Researcher: An arginine stands on one helix of our target, a VWA domain-containing protein from Clostridia, a few turns along from a valine and a leucine.

The target sequence is: MLTQVQKLQLKNAVQRVLHVPGNYRGGPIEMAVVADYSADGEALAECGKEIVAVLKSMGDTFRNVRLNLVRWKADDDINHEISALAYLQTGSAFQDYEPFASRKRLELLCGQLKMFQARSRLLLLITDGDLIIEDQALLRENLNPFLYRKLILITPEGIKQGSSLLQNNE

The starting minibinder is: HSSIERYIEDNPAFIADVRAAWAEDPAAALRLMRSDIREAARDPDFQEFVDALRRRYGIDDPMEAVDLLAAQLEREQQ

In silico complex, binder last:
């Protein structure tokens, strides 16, 4: 459940990523939501509802979204489904996956997320925050500027920009 | 006309969100606003934001705008 401070933080982060236009007239905005399946399924479902509510409150920008739903089990093991933003608010998007408490190497996930770097305008990672980085050089290679500028992490401790992941061992 | 009052009038949706966050936890809201300026400073478009603040409101430093807003919110709370 997001606090009011965290909701404001999320809105601000999304605006920085998108440069939200006043009169958007294009086709659907493509985005990704990455769900860390080591997290509790009910917590993922509640977060999905709150994300939809926040994005819809931001005006017409998210009226027409092509959603890449990514279910992250471990490392580079993902399940990818094309869907719509409204599916997240049902919460059922996450209930069919059994929680998997395996190795969650962030650098390997980012390798998979590169498939979204050209077309996605926004990537949201929902995680419990227990992320592993074993190879910092690989993380820096995979989390390139076309990806980290669009990535927002939603954790129990708050909202983080993707660029913050590159500053932890400088 | 205070510079910050014009900013508040021009940005009603953003200010409503800030007021909600401030009512919940003023210290956390202030830290968030300052952190957001620091993160935004990494963006190549940040200079356009700084220039707009200067032109429209006479505020030279985005961090000054945060301090002015915080002072206004404190007055409204008490």
């Amino acid at each position: 459940m997001l606090t009011q401070v965290q909701k404001l933080q999320l809105k601000n982060a999304v605006q920085r990523v998108l440069h939200v236009p006043g009169n958007y007239r294009g086709g659907p905005i493509e985005m990704a939501v990455v769900a860390d399946y080591s997290a509790d399924g009910e917590a993922l479902a509640e977060c999905g509802k709150e994300i939809v509510a926040v994005l819809k409150s931001m005006g017409d920008t998210f009226r027409n979204v092509r959603l890449n739903l990514v279910r992250w089990k471990a490392d580079d093991d993902i399940n990818h489904e094309i869907s719509a933003l409204a599916y997240l608010q049902t919460g059922s998007a996450f209930q069919d996956y059994e929680p998997f408490a395996s190795r969650k190497r962030l650098e390997l996930l980012c390798g998979q997320l590169k498939m979204f770097q050209a077309r996605s305008r926004l990537l949201l990672l929902i995680t419990d925050g227990d992320l592993i980085i074993e190879d910092q050089a690989l993380l820096r290679e995979n989390l390139n500027p076309f990806l980290y500028r669009k990535l927002i992490l939603i954790t129990p401790e708050g909202i983080k920009q993707g660029s913050s992941l590159l500053q932890n061992n400088e | 006309h205070s510079s910050i009052e014009r900013y508040i009038e021009d940005n009603p949706a953003f200010i409503a969100d800030v007021r909600a966050a401030w009512a919940e936890d003023p210290a956390a809201a202030l830290r968030l606003m300052r952190s957001d300026i620091r993160e935004a400073a990494r963006d190549p478009d940040f200079q356009e934001f700084v220039d707009a603040l200067r032109r429209r409101y006479g505020i030279d430093d985005p961090m000054e705008a945060v301090d002015l807003l915080a002072a206004q919110l404190e007055r409204e709370q008490q």

How do they meet?

Modeller: The structures are modelled, so every effect on binding is a prediction rather than a measurement. The binder's second and third helices lie against the target's first. Binder residues F14, A21, A28 and L32 cover the target's V5 and L8, while binder carboxylates D17 and D36 pair with its K11 and R16.

Researcher: The first step mutates the binder with D36Y. True or false: it binds about as well as the start?

Modeller: False; it is predicted to bind worse. D36, on the third helix, hydrogen-bonds to the target's N12 and forms a salt bridge with R16. Tyrosine is bulky and uncharged, which probably suits that polar spot poorly, and the variant has no reliable placement.

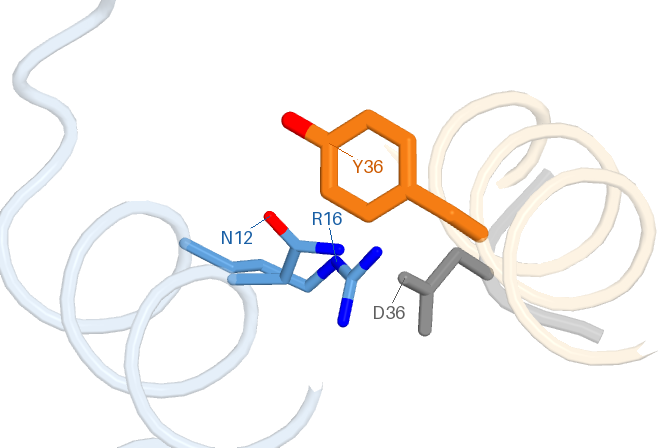
D36Y beside N12 and R16, with the old side chain gray, the new one orange and target residues blue. Only one of the repeated predictions is pictured each time, with dashes for its possible hydrogen bonds; only those that persist from model to model count as bonds in the text.

Researcher: Does D25T give better affinity than the start?

Modeller: No, far poorer predicted affinity, with no convincing docking. D25 sits in the loop between the two contact helices and only grazes the target's V5. That hardly explains the loss; the aspartate may help shape the turn.

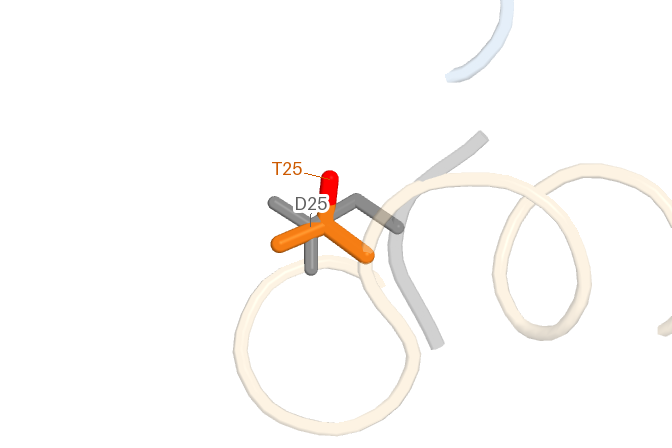
D25T laid onto the earlier design's pose, with no target residue near enough to draw.

Researcher: Is the variant with E24K and D36W a stronger binder?

Modeller: No, it is modelled as far weaker. E24, on the second helix, rests against the target's T3 and Q4 and hydrogen-bonds to the backbone of Q4 and V5. Lysine cannot accept such bonds, and tryptophan cannot keep the salt bridge to R16. The complex becomes uncertain, and either mutation could be responsible.

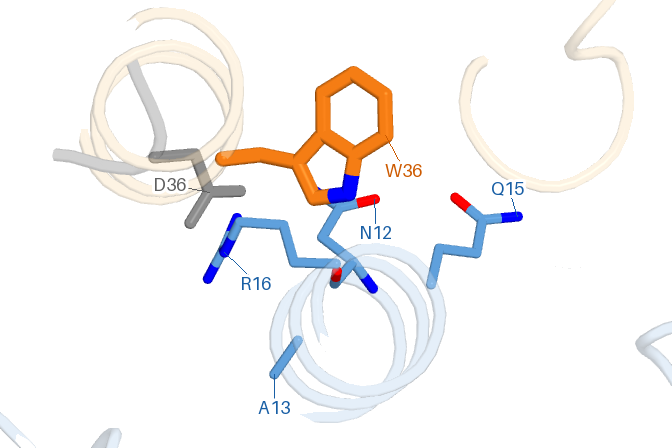
D36W laid onto the earlier pose, near target N12, A13, Q15 and R16.

Researcher: Suppose I say A21L binds about as well as the start. Is that true?

Modeller: No; binding is predicted to be far worse. A21, on the second helix, nestles against the target's V5. The leucine variant finds no dependable fit, suggesting too little room for a larger side chain.

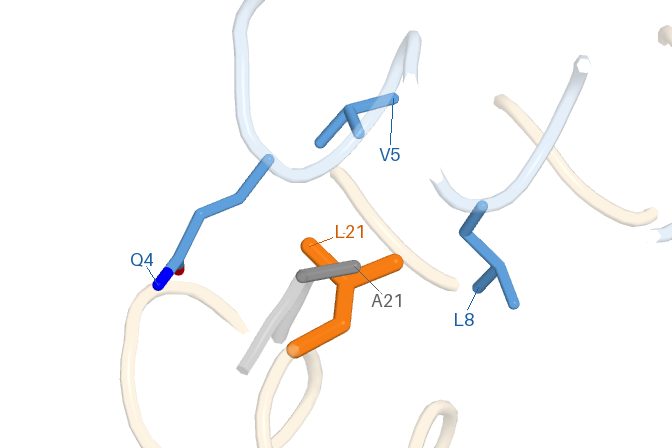
A21L with target Q4, V5 and L8.

Researcher: Does V18G improve affinity?

Modeller: No, expected affinity is far poorer, and the binding mode is unresolved. V18 only brushes the target's L8, but glycine removes hydrophobic bulk and favors helices poorly, so it may loosen the second helix.

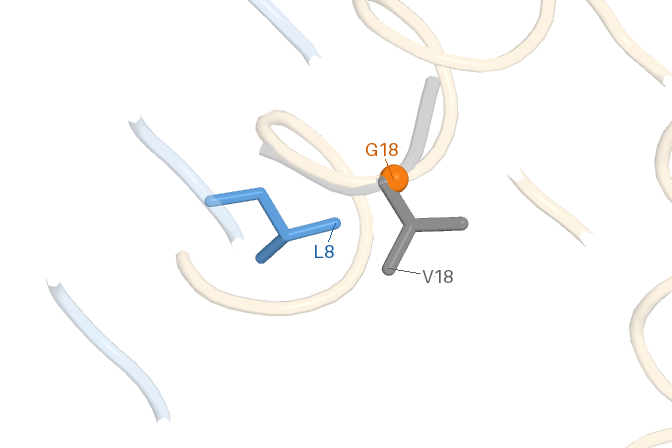
V18G laid onto the earlier pose, beside target L8.

Researcher: Is the A40G variant stronger?

Modeller: No, it is predicted to bind about as well, so we keep the start. A40, on the third helix, scarcely reaches the target's R16, and glycine makes no lasting contact. The methyl group apparently contributes little.

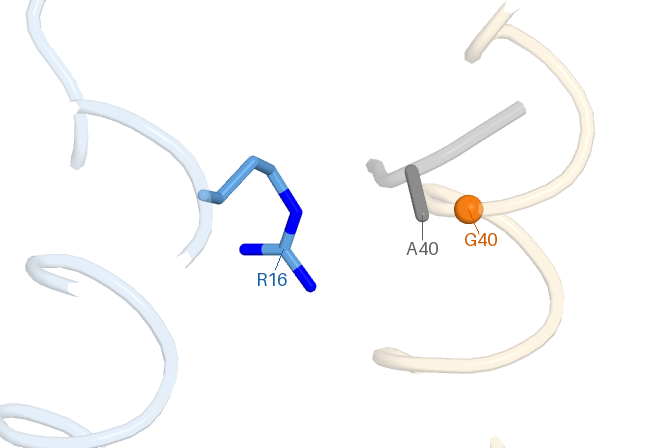
A40G near target R16.

Researcher: Take D17W with D43W. True or false: binding stays about the same?

Modeller: False; it is computed to be far worse. D17, on the second helix, forms the salt bridge with the target's K11, while loop residue D43 skims R16 and H19. With two large rings replacing two charges, the binder has no clear placement. Losing the bridge is a plausible cause, though the mutations are not separated.

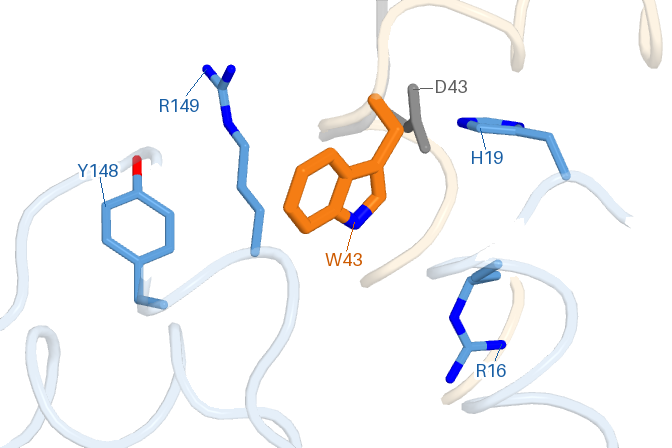
D43W laid onto the earlier pose, near target R16, H19, Y148 and R149.

Researcher: Does A40Q give better affinity than the start?

Modeller: Yes, better predicted affinity, making it the best design so far. Glutamine is longer and polar, a reasonable neighbor for the target's R16. Yet it touches R16 as faintly as alanine does, so the contacts don't explain the gain.

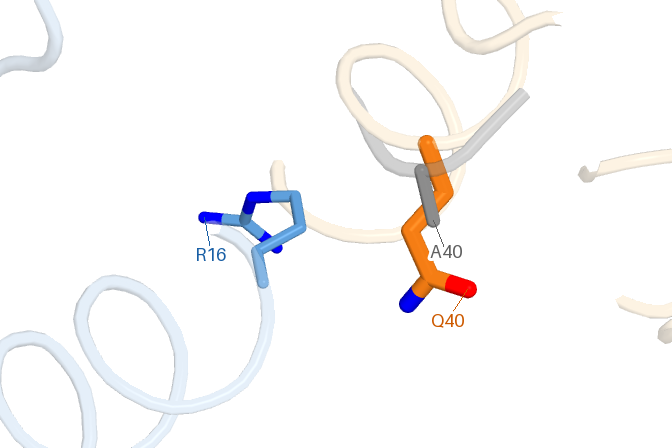
A40Q near target R16.

Researcher: Add A29T and L32I to that design. Is it a stronger binder?

Modeller: Yes, far stronger in the prediction, and both mutations carry forward. On the third helix, I32 keeps leucine's contacts with the target's V5, L8 and Q9, and T29 grazes L8 as well as V5. Binder V18 now packs against L8 and Q40 against R16, although D36 loses its hydrogen bond to N12. The two branched side chains may seat the helices more snugly, but neither can take the credit alone.

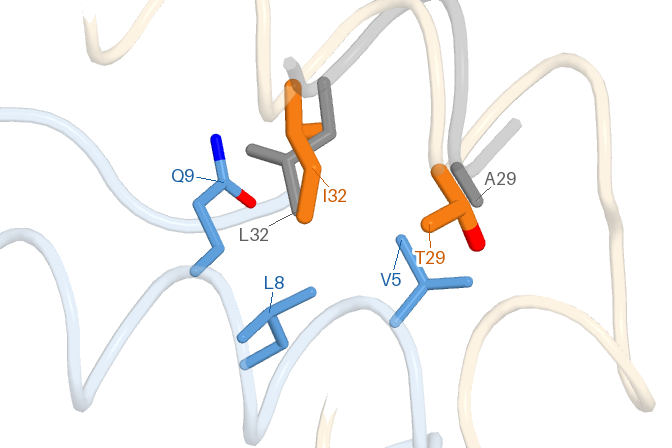
L32I and A29T with target V5, L8 and Q9.

Researcher: True or false: E24K with E39K binds about as well as the best design so far?

Modeller: False; the prediction is far worse binding, with no settled arrangement. E24 bonds to the target's backbone, and E39, on the third helix, lies against R16. Lysines would forfeit those bonds and bring like charges together, and either could hurt.

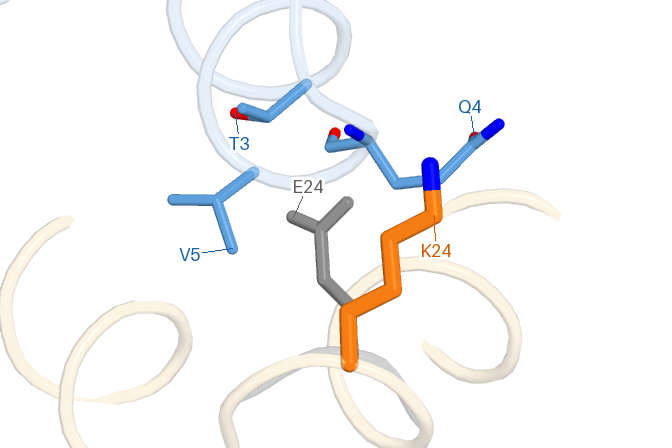
E24K laid onto the earlier pose, near target T3, Q4 and V5.

Researcher: Does E39D improve on the best design so far?

Modeller: No, its modelled affinity is poorer. Aspartate keeps the charge but is one carbon shorter, and packing against the target's R16 dwindles to a graze. Reach seems to matter.

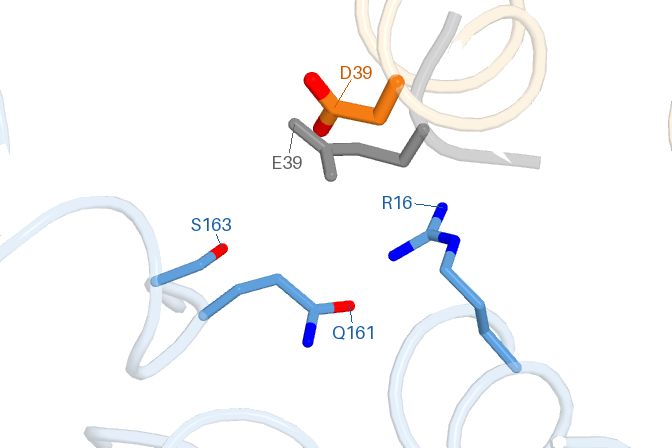
E39D with target R16, Q161 and S163.

Researcher: Is E39N a stronger binder than the best design so far?

Modeller: No, it is expected to be weaker. Asparagine is short and neutral, and holds no steady contact with the target. Both replacements shorten the side chain, which points to glutamate's length as useful beside R16.

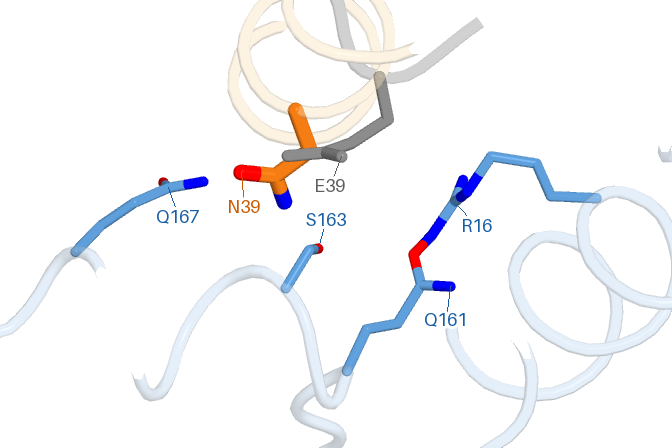
E39N with target R16, Q161, S163 and Q167.

Researcher: My next claim is that I32L with D36V leaves binding about equal. True or false?

Modeller: False; predicted binding is worse. L32 keeps the target's L8 and Q9 but lets go of V5. V36 still touches N12 but cannot pair with R16, which forms a salt bridge with binder D43 instead. Binder V18 and Q40 also lose their packing. The new bridge apparently fails to compensate, and the cost cannot be split between the mutations.

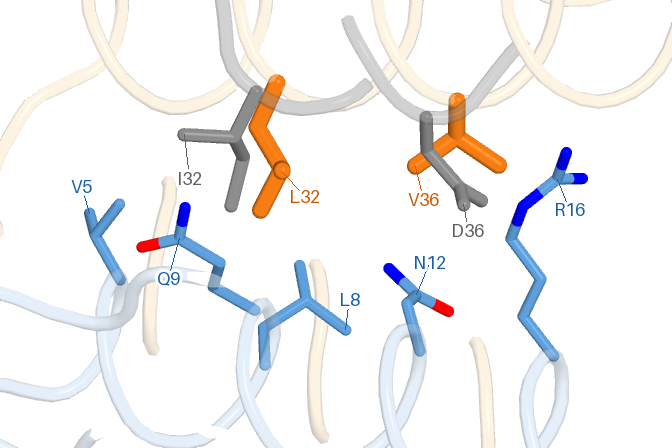
I32L and D36V with target V5, L8, Q9, N12 and R16.

Researcher: Does D25P give better affinity?

Modeller: No, computed affinity is far poorer, and the docking is unreliable. D25's slight touch on the target's V5 explains little. Since threonine and proline both fare badly, the loop may depend on aspartate for its shape.

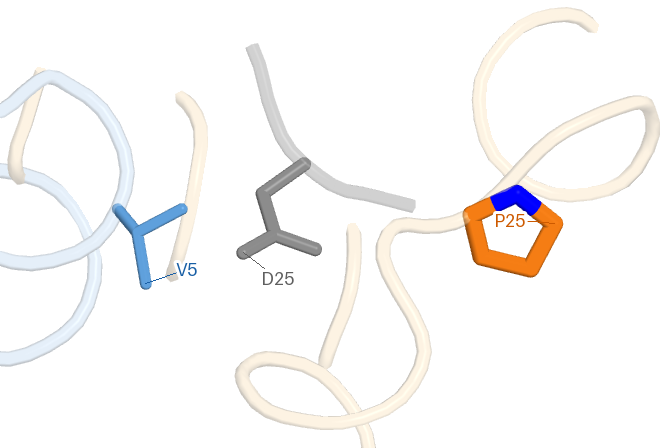
D25P laid onto the earlier pose, near target V5.

Researcher: Is the variant with E24L and D43L stronger?

Modeller: No, far weaker by prediction, with no trustworthy placement. Leucine cannot make E24's hydrogen bonds to the target's Q4 and V5 backbone, whereas D43 merely brushes H19. That makes E24L the likelier cause, though it is not isolated.

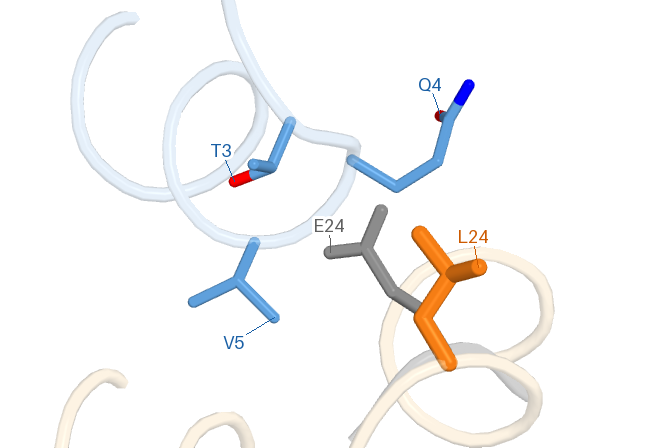
E24L laid onto the earlier pose, near target T3, Q4 and V5.

Researcher: True or false: E24L with D36N binds about as well as the best design so far?

Modeller: False; it is modelled as far worse, without a well-defined complex. Leucine again removes the group that bonds to the target's backbone, and asparagine keeps D36's size but drops the charge that pairs with R16. Both losses may contribute.

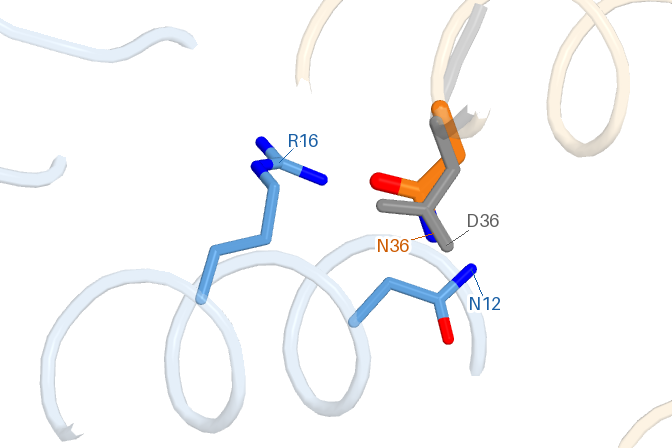
D36N laid onto the earlier pose, near target N12 and R16.

Researcher: Does D17I with D43E give better affinity?

Modeller: No, far poorer predicted affinity. I17 packs against the target's L8 and K11, and binder F14 gains contact with K11, but the salt bridge is gone. At position 43, a faint touch on H19 gives way to one on Q161. Extra packing seems a poor substitute for the charge pair, although D43E may share the blame.

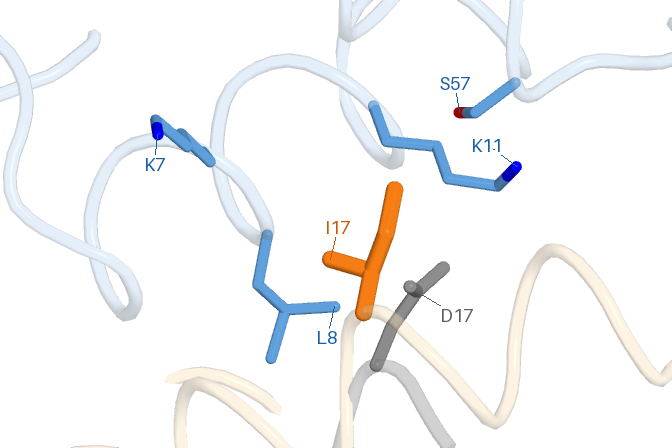
D17I with target K7, L8, K11 and S57.

Researcher: Which design is best overall?

Modeller: The one carrying A29T, L32I and A40Q. It is predicted to bind far better than the start, with a confidently modelled interface.

Its sequence is: HSSIERYIEDNPAFIADVRAAWAEDPAATLRIMRSDIREQARDPDFQEFVDALRRRYGIDDPMEAVDLLAAQLEREQQ

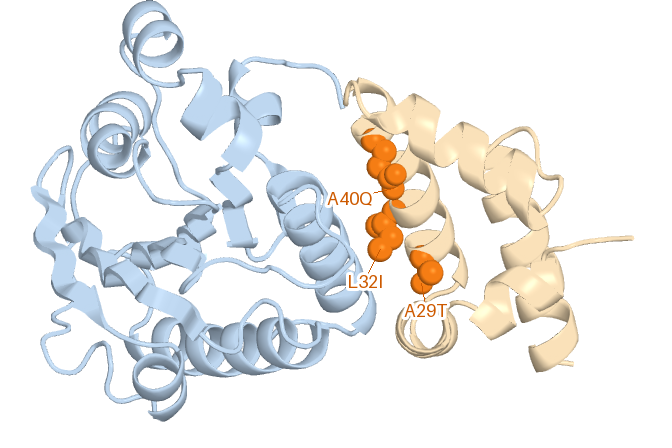
The final complex, target pale blue and binder pale orange, with side chains that differ from the start as orange spheres.

Researcher: What does this target want from a binder?

Modeller: The predictions favor a close hydrophobic fit over the target's V5 and L8, supplied by binder V18, small A21 and A28, and I32 together with T29. Around that patch they favor acidic side chains: D17 for the target's K11, E24 for the backbone of Q4 and V5, and D36 for R16. Long polar side chains, E39 and Q40, also suit R16.

They disfavor bulk at binder position 21, glycine at 18, shorter side chains at 39, and threonine or proline in place of loop residue D25. Every variant replacing D17, E24 or D36 also does worse, so those are best kept, though only D36 is ever changed on its own.